# Fitting an antibody to FMN-dependent NADPH-azoreductase

An aspartate on a helix of FMN-dependent NADPH-azoreductase sits among hydrogen bonds from the heavy chain of an antibody Fv, the starting binder.

Target sequence: MKNVLFIYGSLREQSSSKALTLALADRLGDQCIVTIAQIGDLPHFNSDIERNGAVTTFVDQIAAADGIVIVTPEYNYSVPGPLKNAIDWASRPALNSVFKGKPVFVISVSAGALGGVRAQAHLKYILNGMLAQVYPAPEIVVAHSIAAVEDGIFANVATLDFAAENLSGFFDVLDAREAAPE

Starting Fv: VH: EVQLVESGGGLVKPGGSLRLSCAASGFDIEFHWLHWVRQTPEKRLEWVATIRLAGGNTYFPDSVKGRFTISRDNAKNSLYLQMNSLRAEDTAVYYCARNGEQVGPSRVYGNLVWGQGTTVTVSS VL: DIVMTQTPLSLSVTPGQPASISCKSSQRVVHKNGKDVLNWYLQKPGQSPQLLIYYASNRFSGVPDRFSGSGSGTDFTLKISRVEAEDVGVYYCMQRLNSLFTFGGGTKVEIK

This is the structural model for those sequences.
Amino acid sequence: MKNVLFIYGSLREQSSSKALTLALADRLGDQCIVTIAQIGDLPHFNSDIERNGAVTTFVDQIAAADGIVIVTPEYNYSVPGPLKNAIDWASRPALNSVFKGKPVFVISVSAGALGGVRAQAHLKYILNGMLAQVYPAPEIVVAHSIAAVEDGIFANVATLDFAAENLSGFFDVLDAREAAPE
Amino acid sequence: EVQLVESGGGLVKPGGSLRLSCAASGFDIEFHWLHWVRQTPEKRLEWVATIRLAGGNTYFPDSVKGRFTISRDNAKNSLYLQMNSLRAEDTAVYYCARNGEQVGPSRVYGNLVWGQGTTVTVSS
Amino acid sequence: DIVMTQTPLSLSVTPGQPASISCKSSQRVVHKNGKDVLNWYLQKPGQSPQLLIYYASNRFSGVPDRFSGSGSGTDFTLKISRVEAEDVGVYYCMQRLNSLFTFGGGTKVEIK
């Protein structure tokens, strides 16, 4: 059974990315062990300051994960500031961070018609630069994501089915890596 | 420190109702699967309810399905078990429990964090 | 529901002697990753259950190596190579293949 870390990119209590993350974790929790990262308590990245407990926990979660799922909203054509900040803390040392060689699956959400494709593209660029293994799958973008959320619960079953099916393929790859010699 | 403290047990007649509470500290219940497990006077362990992260994702064995409901209040960091139509065979110590990992069948399956238990007695 | 049957119901063991507990499930408890999702617990007097063995044969952290689990599919065994006084309590097997927990009936272990 693989350890999978879910990271969502919004601090809002009733965010589409949070709601989708919780729904996917429940849907896929019979296939893997899920941990859900908390990025809201991370201080602004500053190389002059020591890691606090929240930073240490977040970095350790990435290190321990067999694979990572990132559900990002799109803010101003890109990844949200809190998500980029979390990545900045965990991207050290350069080219040899806990992201190196890490399998990562990316999902984006937005209230608009494009479903956060630009944030997804930016995030994949960032992850590739850190030598993560971005999983090649059909782009999973969730357009009009506010309409999919009712009282903080992601209620669009067709979207959940599609995302869960593609994530099952990602998990099969993670399982194959464990079973392979070496 | 992670702790779970149950309350609300007591003596109730058959057909009656009782609501158990579980106060959690040291973690946010919002991000964990949570359970109720009971231990009968004969020392048998029986799972009685699970609540997952998203609302409405609740699970029960046939022995209590339709009679028990499970809920949480994330703001109060508390888990509840509403027990209706109680029977003598529902007499047990009721434990709340949390997954060791937040979600899923963990690598350490059943590395649960257990509460201290609250006693429910159903008798005439 | 999956039924878990434990035998024996009780054991009385001389200190230092071995003990063996059987657990049979009504159907296979194998996850699609090939692992048997079968755990063993010890509940000492006055305590909550504590995990001993997971995935049928893996010792949990801090569990003495005198405890071992074996078996696959539907038939599982917990062995204690040398029973000590602190091993007294009730032993349970449990499966959690999906969202449903099923425990065995328990085996009480006592010291003679």

That aspartate is D26. Target residues have no prefix, while H: and L: mark the binder's heavy and light chains, each numbered sequentially. All structures and effects on binding are computed, not measured. Each design mutates the baseline, the best design so far.

## H:L53N

Problem. In CDR-H2, H:L53 rests against L22 and D26, and its backbone hydrogen-bonds to D26. What does a polar side chain of similar size do here?

Solution. The design is predicted to bind far worse. No reliable pose emerges, but asparagine is probably a poor partner for nonpolar L22.

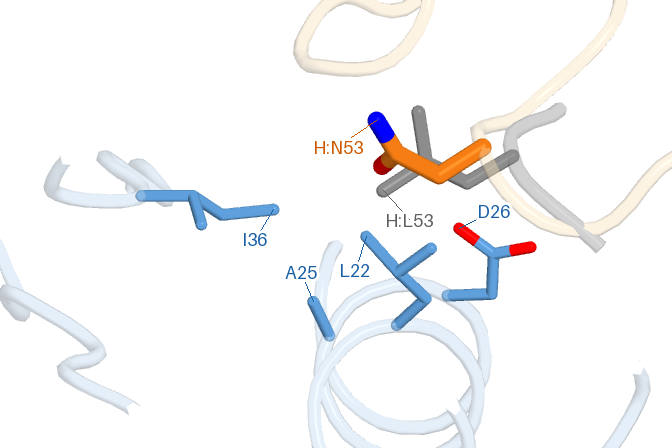
H:L53N near L22, A25, D26 and I36, with the old side chain gray, the new one orange and target residues blue. In every panel, a dashed line is a polar contact in that particular model; the discussion ignores those that don't recur across predictions.

## H:V103I

Problem. H:V103 in CDR-H3 has no stable target contact. Does an extra carbon matter?

Solution. Predicted binding hardly changes, so valine stays. Isoleucine reaches A64, but that small nonpolar contact apparently adds little.

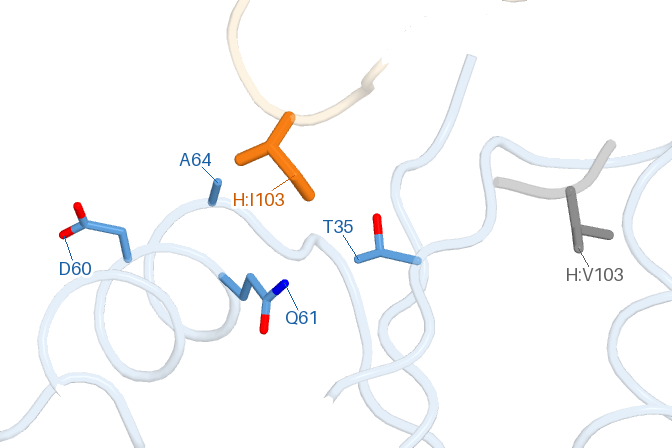
H:V103I near T35, D60, Q61 and A64, with the old binder overlaid on the new pose.

## H:P105T

Problem. H:P105, also in CDR-H3, makes no lasting contact. What happens when threonine replaces it?

Solution. The mutation is predicted to diminish binding. Threonine only grazes N3 and I33, and the pose shifts, with L:R96 gaining a salt bridge to D30. Proline's rigidity may help position the loop.

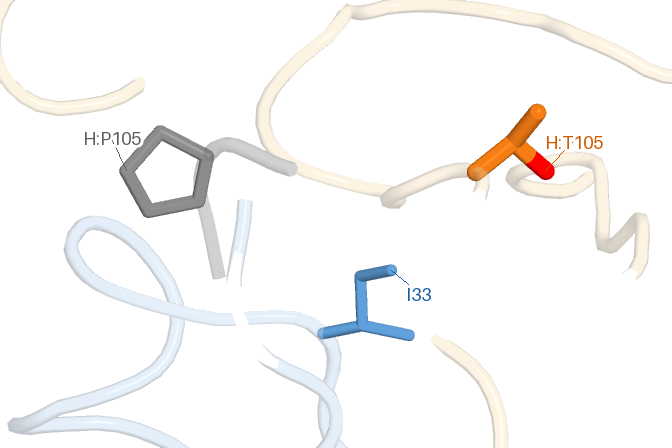
H:P105T near I33, with the old binder overlaid on the new pose.

## H:S106I

Problem. Neighboring H:S106 has no consistent target partner. How does a larger, nonpolar residue fare?

Solution. Isoleucine is predicted to diminish binding sharply. It finds no consistent partner either, so the contacts leave the loss unexplained.

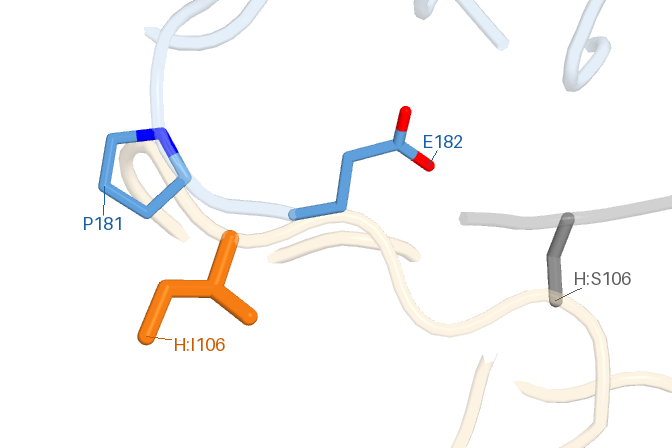
H:S106I near P181 and E182, with the old binder overlaid on the new pose.

## H:L53K

Problem. H:L53 lies against L22 and acidic D26. What follows from a long, positively charged side chain?

Solution. With lysine, the Fv is predicted to bind far worse, and its placement is uncertain. Burying a charge beside L22 plausibly costs more than attraction to D26 returns.

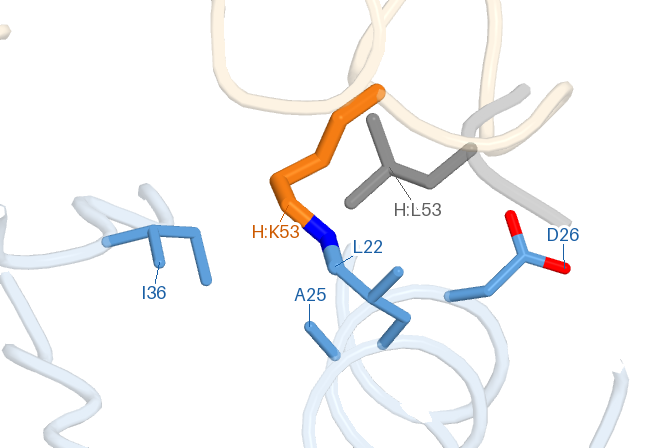
H:L53K near L22, A25, D26 and I36.

## H:G104H

Problem. H:G104 in CDR-H3 has no side chain and no persistent contact. What does adding a histidine ring do?

Solution. It is predicted to diminish binding greatly. There is no dependable pose to interpret, though the loop may need glycine's small size or backbone freedom.

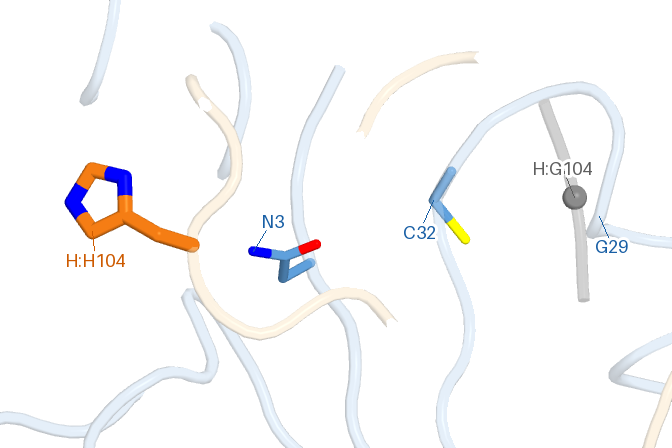
H:G104H near N3, G29 and C32, with the variant overlaid on the earlier pose.

## H:R52H

Problem. H:R52 in CDR-H2 lies against D26, hydrogen-bonds to its backbone and forms a salt bridge with D30. How does histidine compare?

Solution. This design is predicted to bind much worse. Histidine still touches D26, but the hydrogen bond and salt bridge disappear, probably because it is shorter and mostly uncharged.

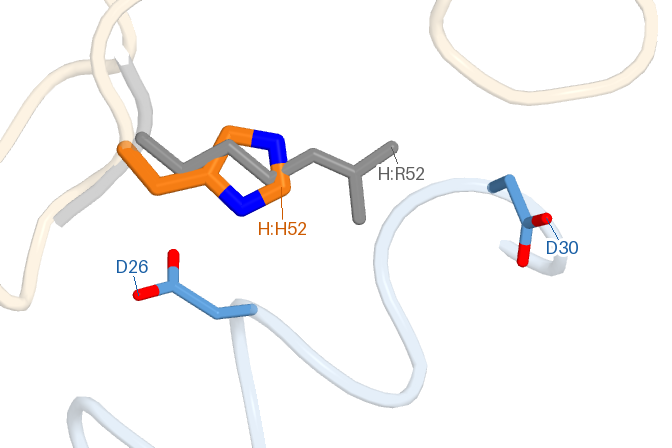
H:R52H near D26 and D30.

## H:W33F

Problem. H:W33 in CDR-H1 hydrogen-bonds to D26 and covers G29. What comes of a smaller ring with no hydrogen-bond donor?

Solution. Phenylalanine is predicted to boost binding and joins the baseline. It touches G29 and V34. The bonds to D26 from this position and the H:A54 backbone are lost, but H:R52 gains packing with G29, H:L53 with A25, and H:N57 with D26. The smaller ring may let CDR-H2 settle closer to the helix.

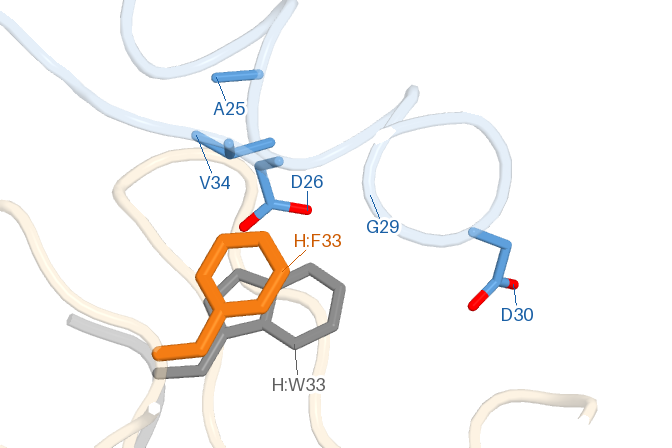
H:W33F near A25, D26, G29, D30 and V34.

## H:N57S

Problem. H:N57 in CDR-H2 touches D26 and hydrogen-bonds to it. What changes with the shorter serine?

Solution. The Fv is predicted to bind about equally well, and asparagine stays. Serine bonds to D26 through both backbone and side chain, suggesting that either small donor serves.

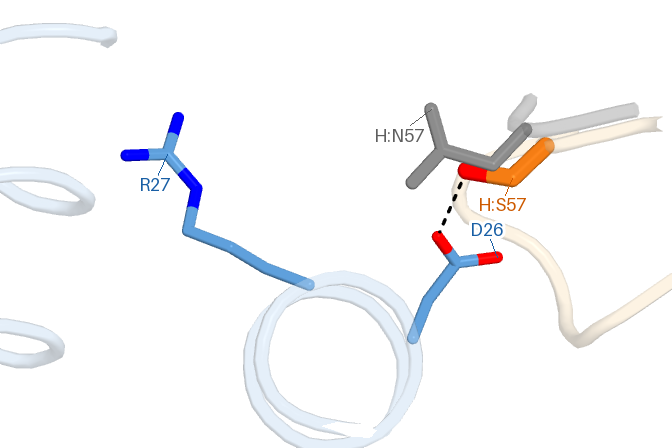
H:N57S near D26 and R27.

## L:N33D

Problem. L:N33 in CDR-L1 only brushes M1. What is the effect of a negative charge in nearly the same shape?

Solution. The design is predicted to bind better and becomes the baseline. Aspartate hydrogen-bonds to the backbone of M1 and lies against D175. Holding the target's N-terminus seems to outweigh repulsion from D175.

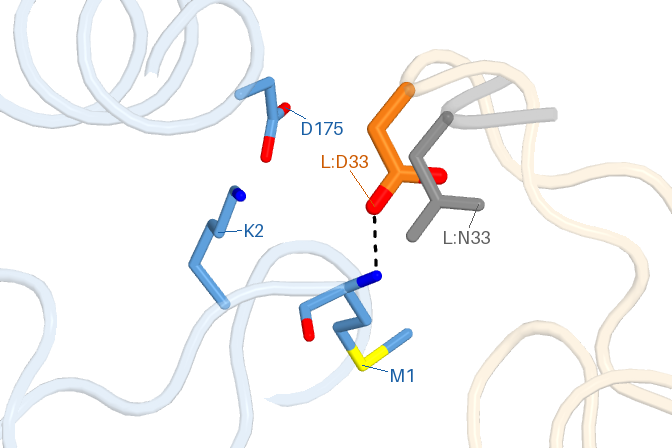
L:N33D near M1, K2 and D175.

## H:L53D

Problem. H:L53 now nestles among L22, A25, D26 and I36, keeping its backbone bond to D26. How does aspartate fare here?

Solution. The mutation is predicted to diminish binding severely, and no trustworthy pose results. A carboxylate likely suits neither the nonpolar patch nor the negative charge of D26.

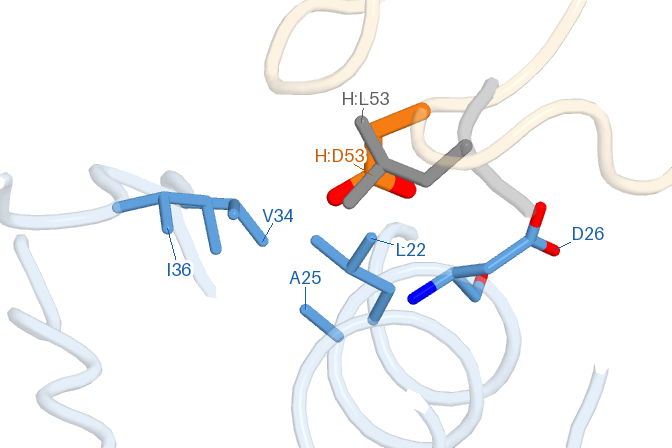
H:L53D near L22, A25, D26 and I36, with the variant overlaid on the earlier pose.

## H:Q102P

Problem. H:Q102 in CDR-H3 leans on I33, in a target strand. What happens when proline constrains the backbone?

Solution. Predicted binding holds level, and glutamine remains. Proline touches N3 instead, while H:V103 loses contact with D60 and Q61. These contacts may be minor or roughly offset each other.

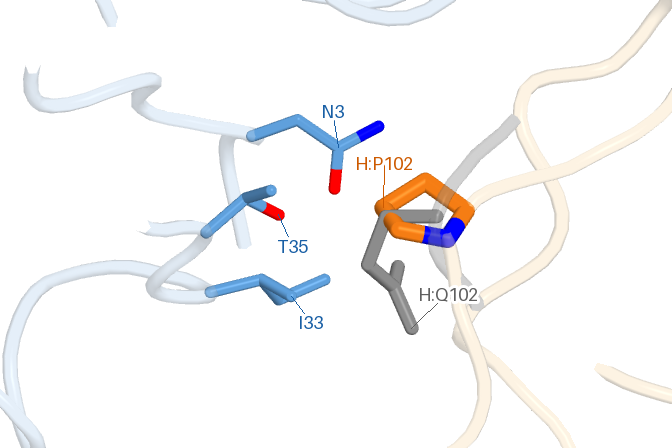
H:Q102P near N3, I33 and T35.

## L:H31L

Problem. L:H31 in CDR-L1 sits against M1. How does leucine do beside that methionine?

Solution. The leucine design is predicted to bind worse. It still touches M1, but L:D33 loses its hydrogen bond to M1 and its packing with D175. Histidine may help hold that neighbor in place.

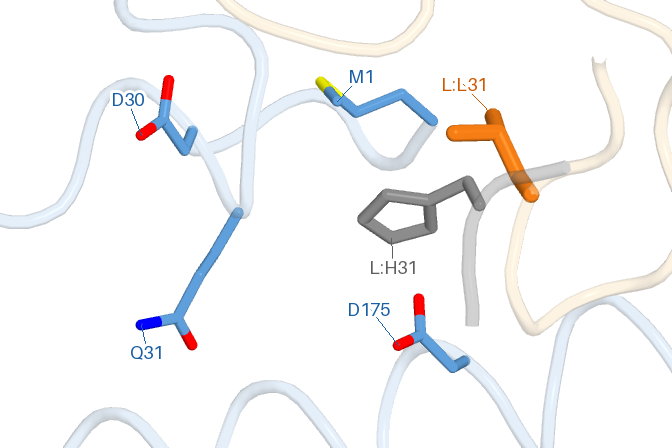
L:H31L near M1, D30, Q31 and D175.

## H:L53I

Problem. H:L53 contacts L22, A25, D26 and I36. Does moving its side-chain branch matter?

Solution. Isoleucine is predicted to diminish binding. It keeps L22, I36 and the backbone bond to D26, but loses packing with A25 and D26. H:G55 and H:G56 lose their backbone bonds to D26, although L:K35 gains a salt bridge with E178. Branching nearer the backbone probably disturbs the loop's fit.

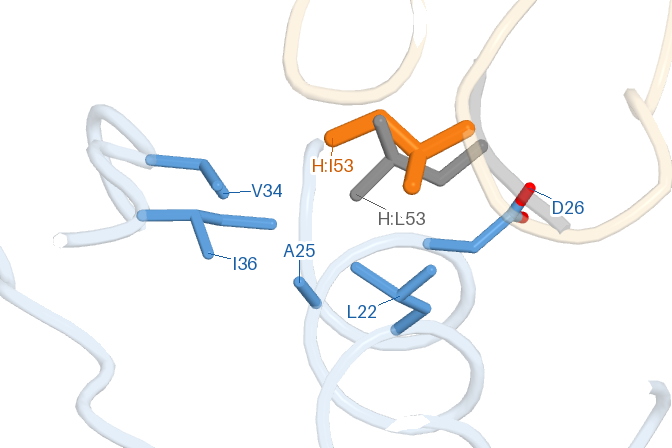
H:L53I near L22, A25, D26, V34 and I36.

## H:N57E

Problem. H:N57 now touches D26 and bonds to it through backbone and side chain. What does glutamate do?

Solution. This Fv is predicted to bind worse. Glutamate scarcely meets D26, H:G55 and H:G56 lose their bonds to it, and H:L53 loses I36. Replacing a donor with a negative charge likely pushes the loop away from D26.

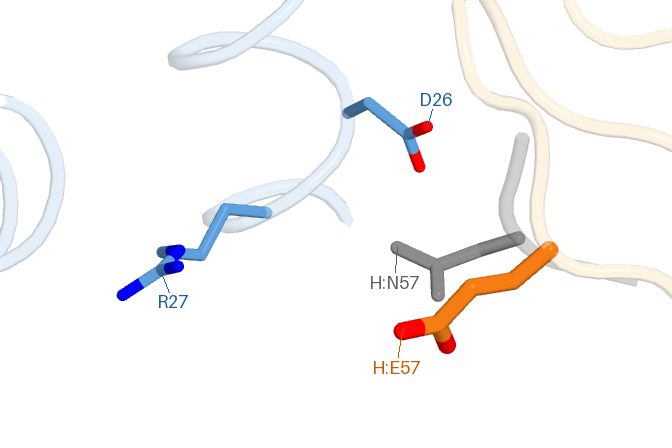
H:N57E near D26 and R27.

## H:F33Y

Problem. H:F33 rests on G29 and V34. What difference does a hydroxyl make?

Solution. Little change in binding is predicted, so phenylalanine stays. Tyrosine keeps these contacts and hydrogen-bonds to the backbone of A25, perhaps only repaying the cost of taking its hydroxyl out of water.

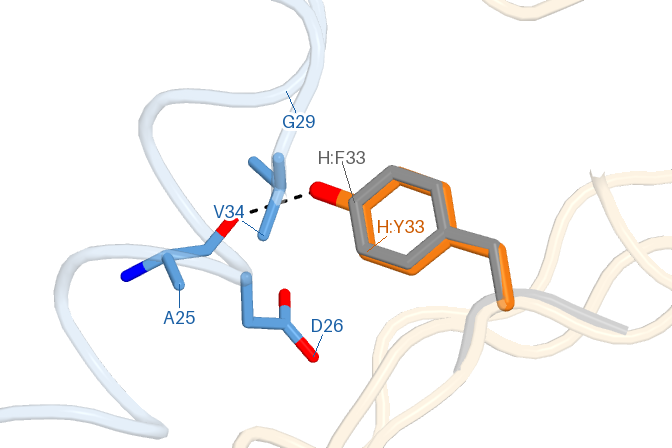
H:F33Y near A25, D26, G29 and V34.

## H:W33F/L:N33D

The best design carries H:W33F/L:N33D. It is predicted to bind far better than the start, with a confidently modelled interface.

Final Fv: VH: EVQLVESGGGLVKPGGSLRLSCAASGFDIEFHFLHWVRQTPEKRLEWVATIRLAGGNTYFPDSVKGRFTISRDNAKNSLYLQMNSLRAEDTAVYYCARNGEQVGPSRVYGNLVWGQGTTVTVSS VL: DIVMTQTPLSLSVTPGQPASISCKSSQRVVHKDGKDVLNWYLQKPGQSPQLLIYYASNRFSGVPDRFSGSGSGTDFTLKISRVEAEDVGVYYCMQRLNSLFTFGGGTKVEIK

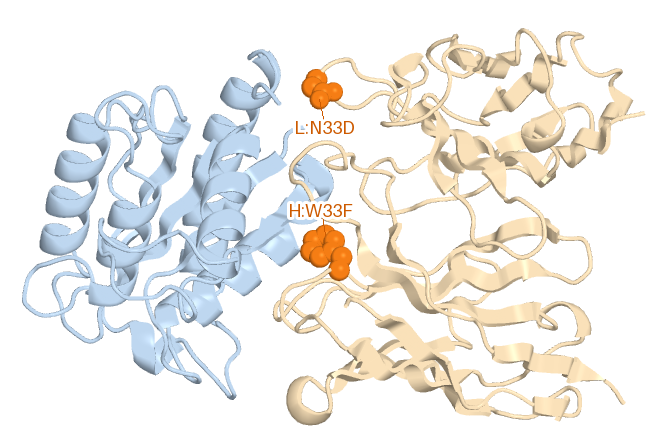
The whole final complex, with the target pale blue, the binder pale orange and the H:W33F/L:N33D side chains as orange spheres.

The predictions favor a CDR-H2 that surrounds D26 with hydrogen-bond donors, including the backbones of H:L53, H:G55, H:G56 and H:N57. They favor arginine at H:52 to reach D30, leucine at H:53 to fit against L22, A25 and I36, and asparagine or serine at H:57.

In CDR-H1, phenylalanine or tyrosine at H:33 suits G29 and V34 better than tryptophan. H:E30 and H:F31 also meet the target around K18, but are untested. Beside M1, the predictions favor histidine at L:31 with aspartate at L:33.

They argue against polar or charged residues at H:53, where even isoleucine falls short, and against histidine at H:52 or glutamate at H:57. They also favor keeping H:G104, H:P105 and H:S106: despite their lack of stable contacts, each mutation tried there is predicted to diminish binding.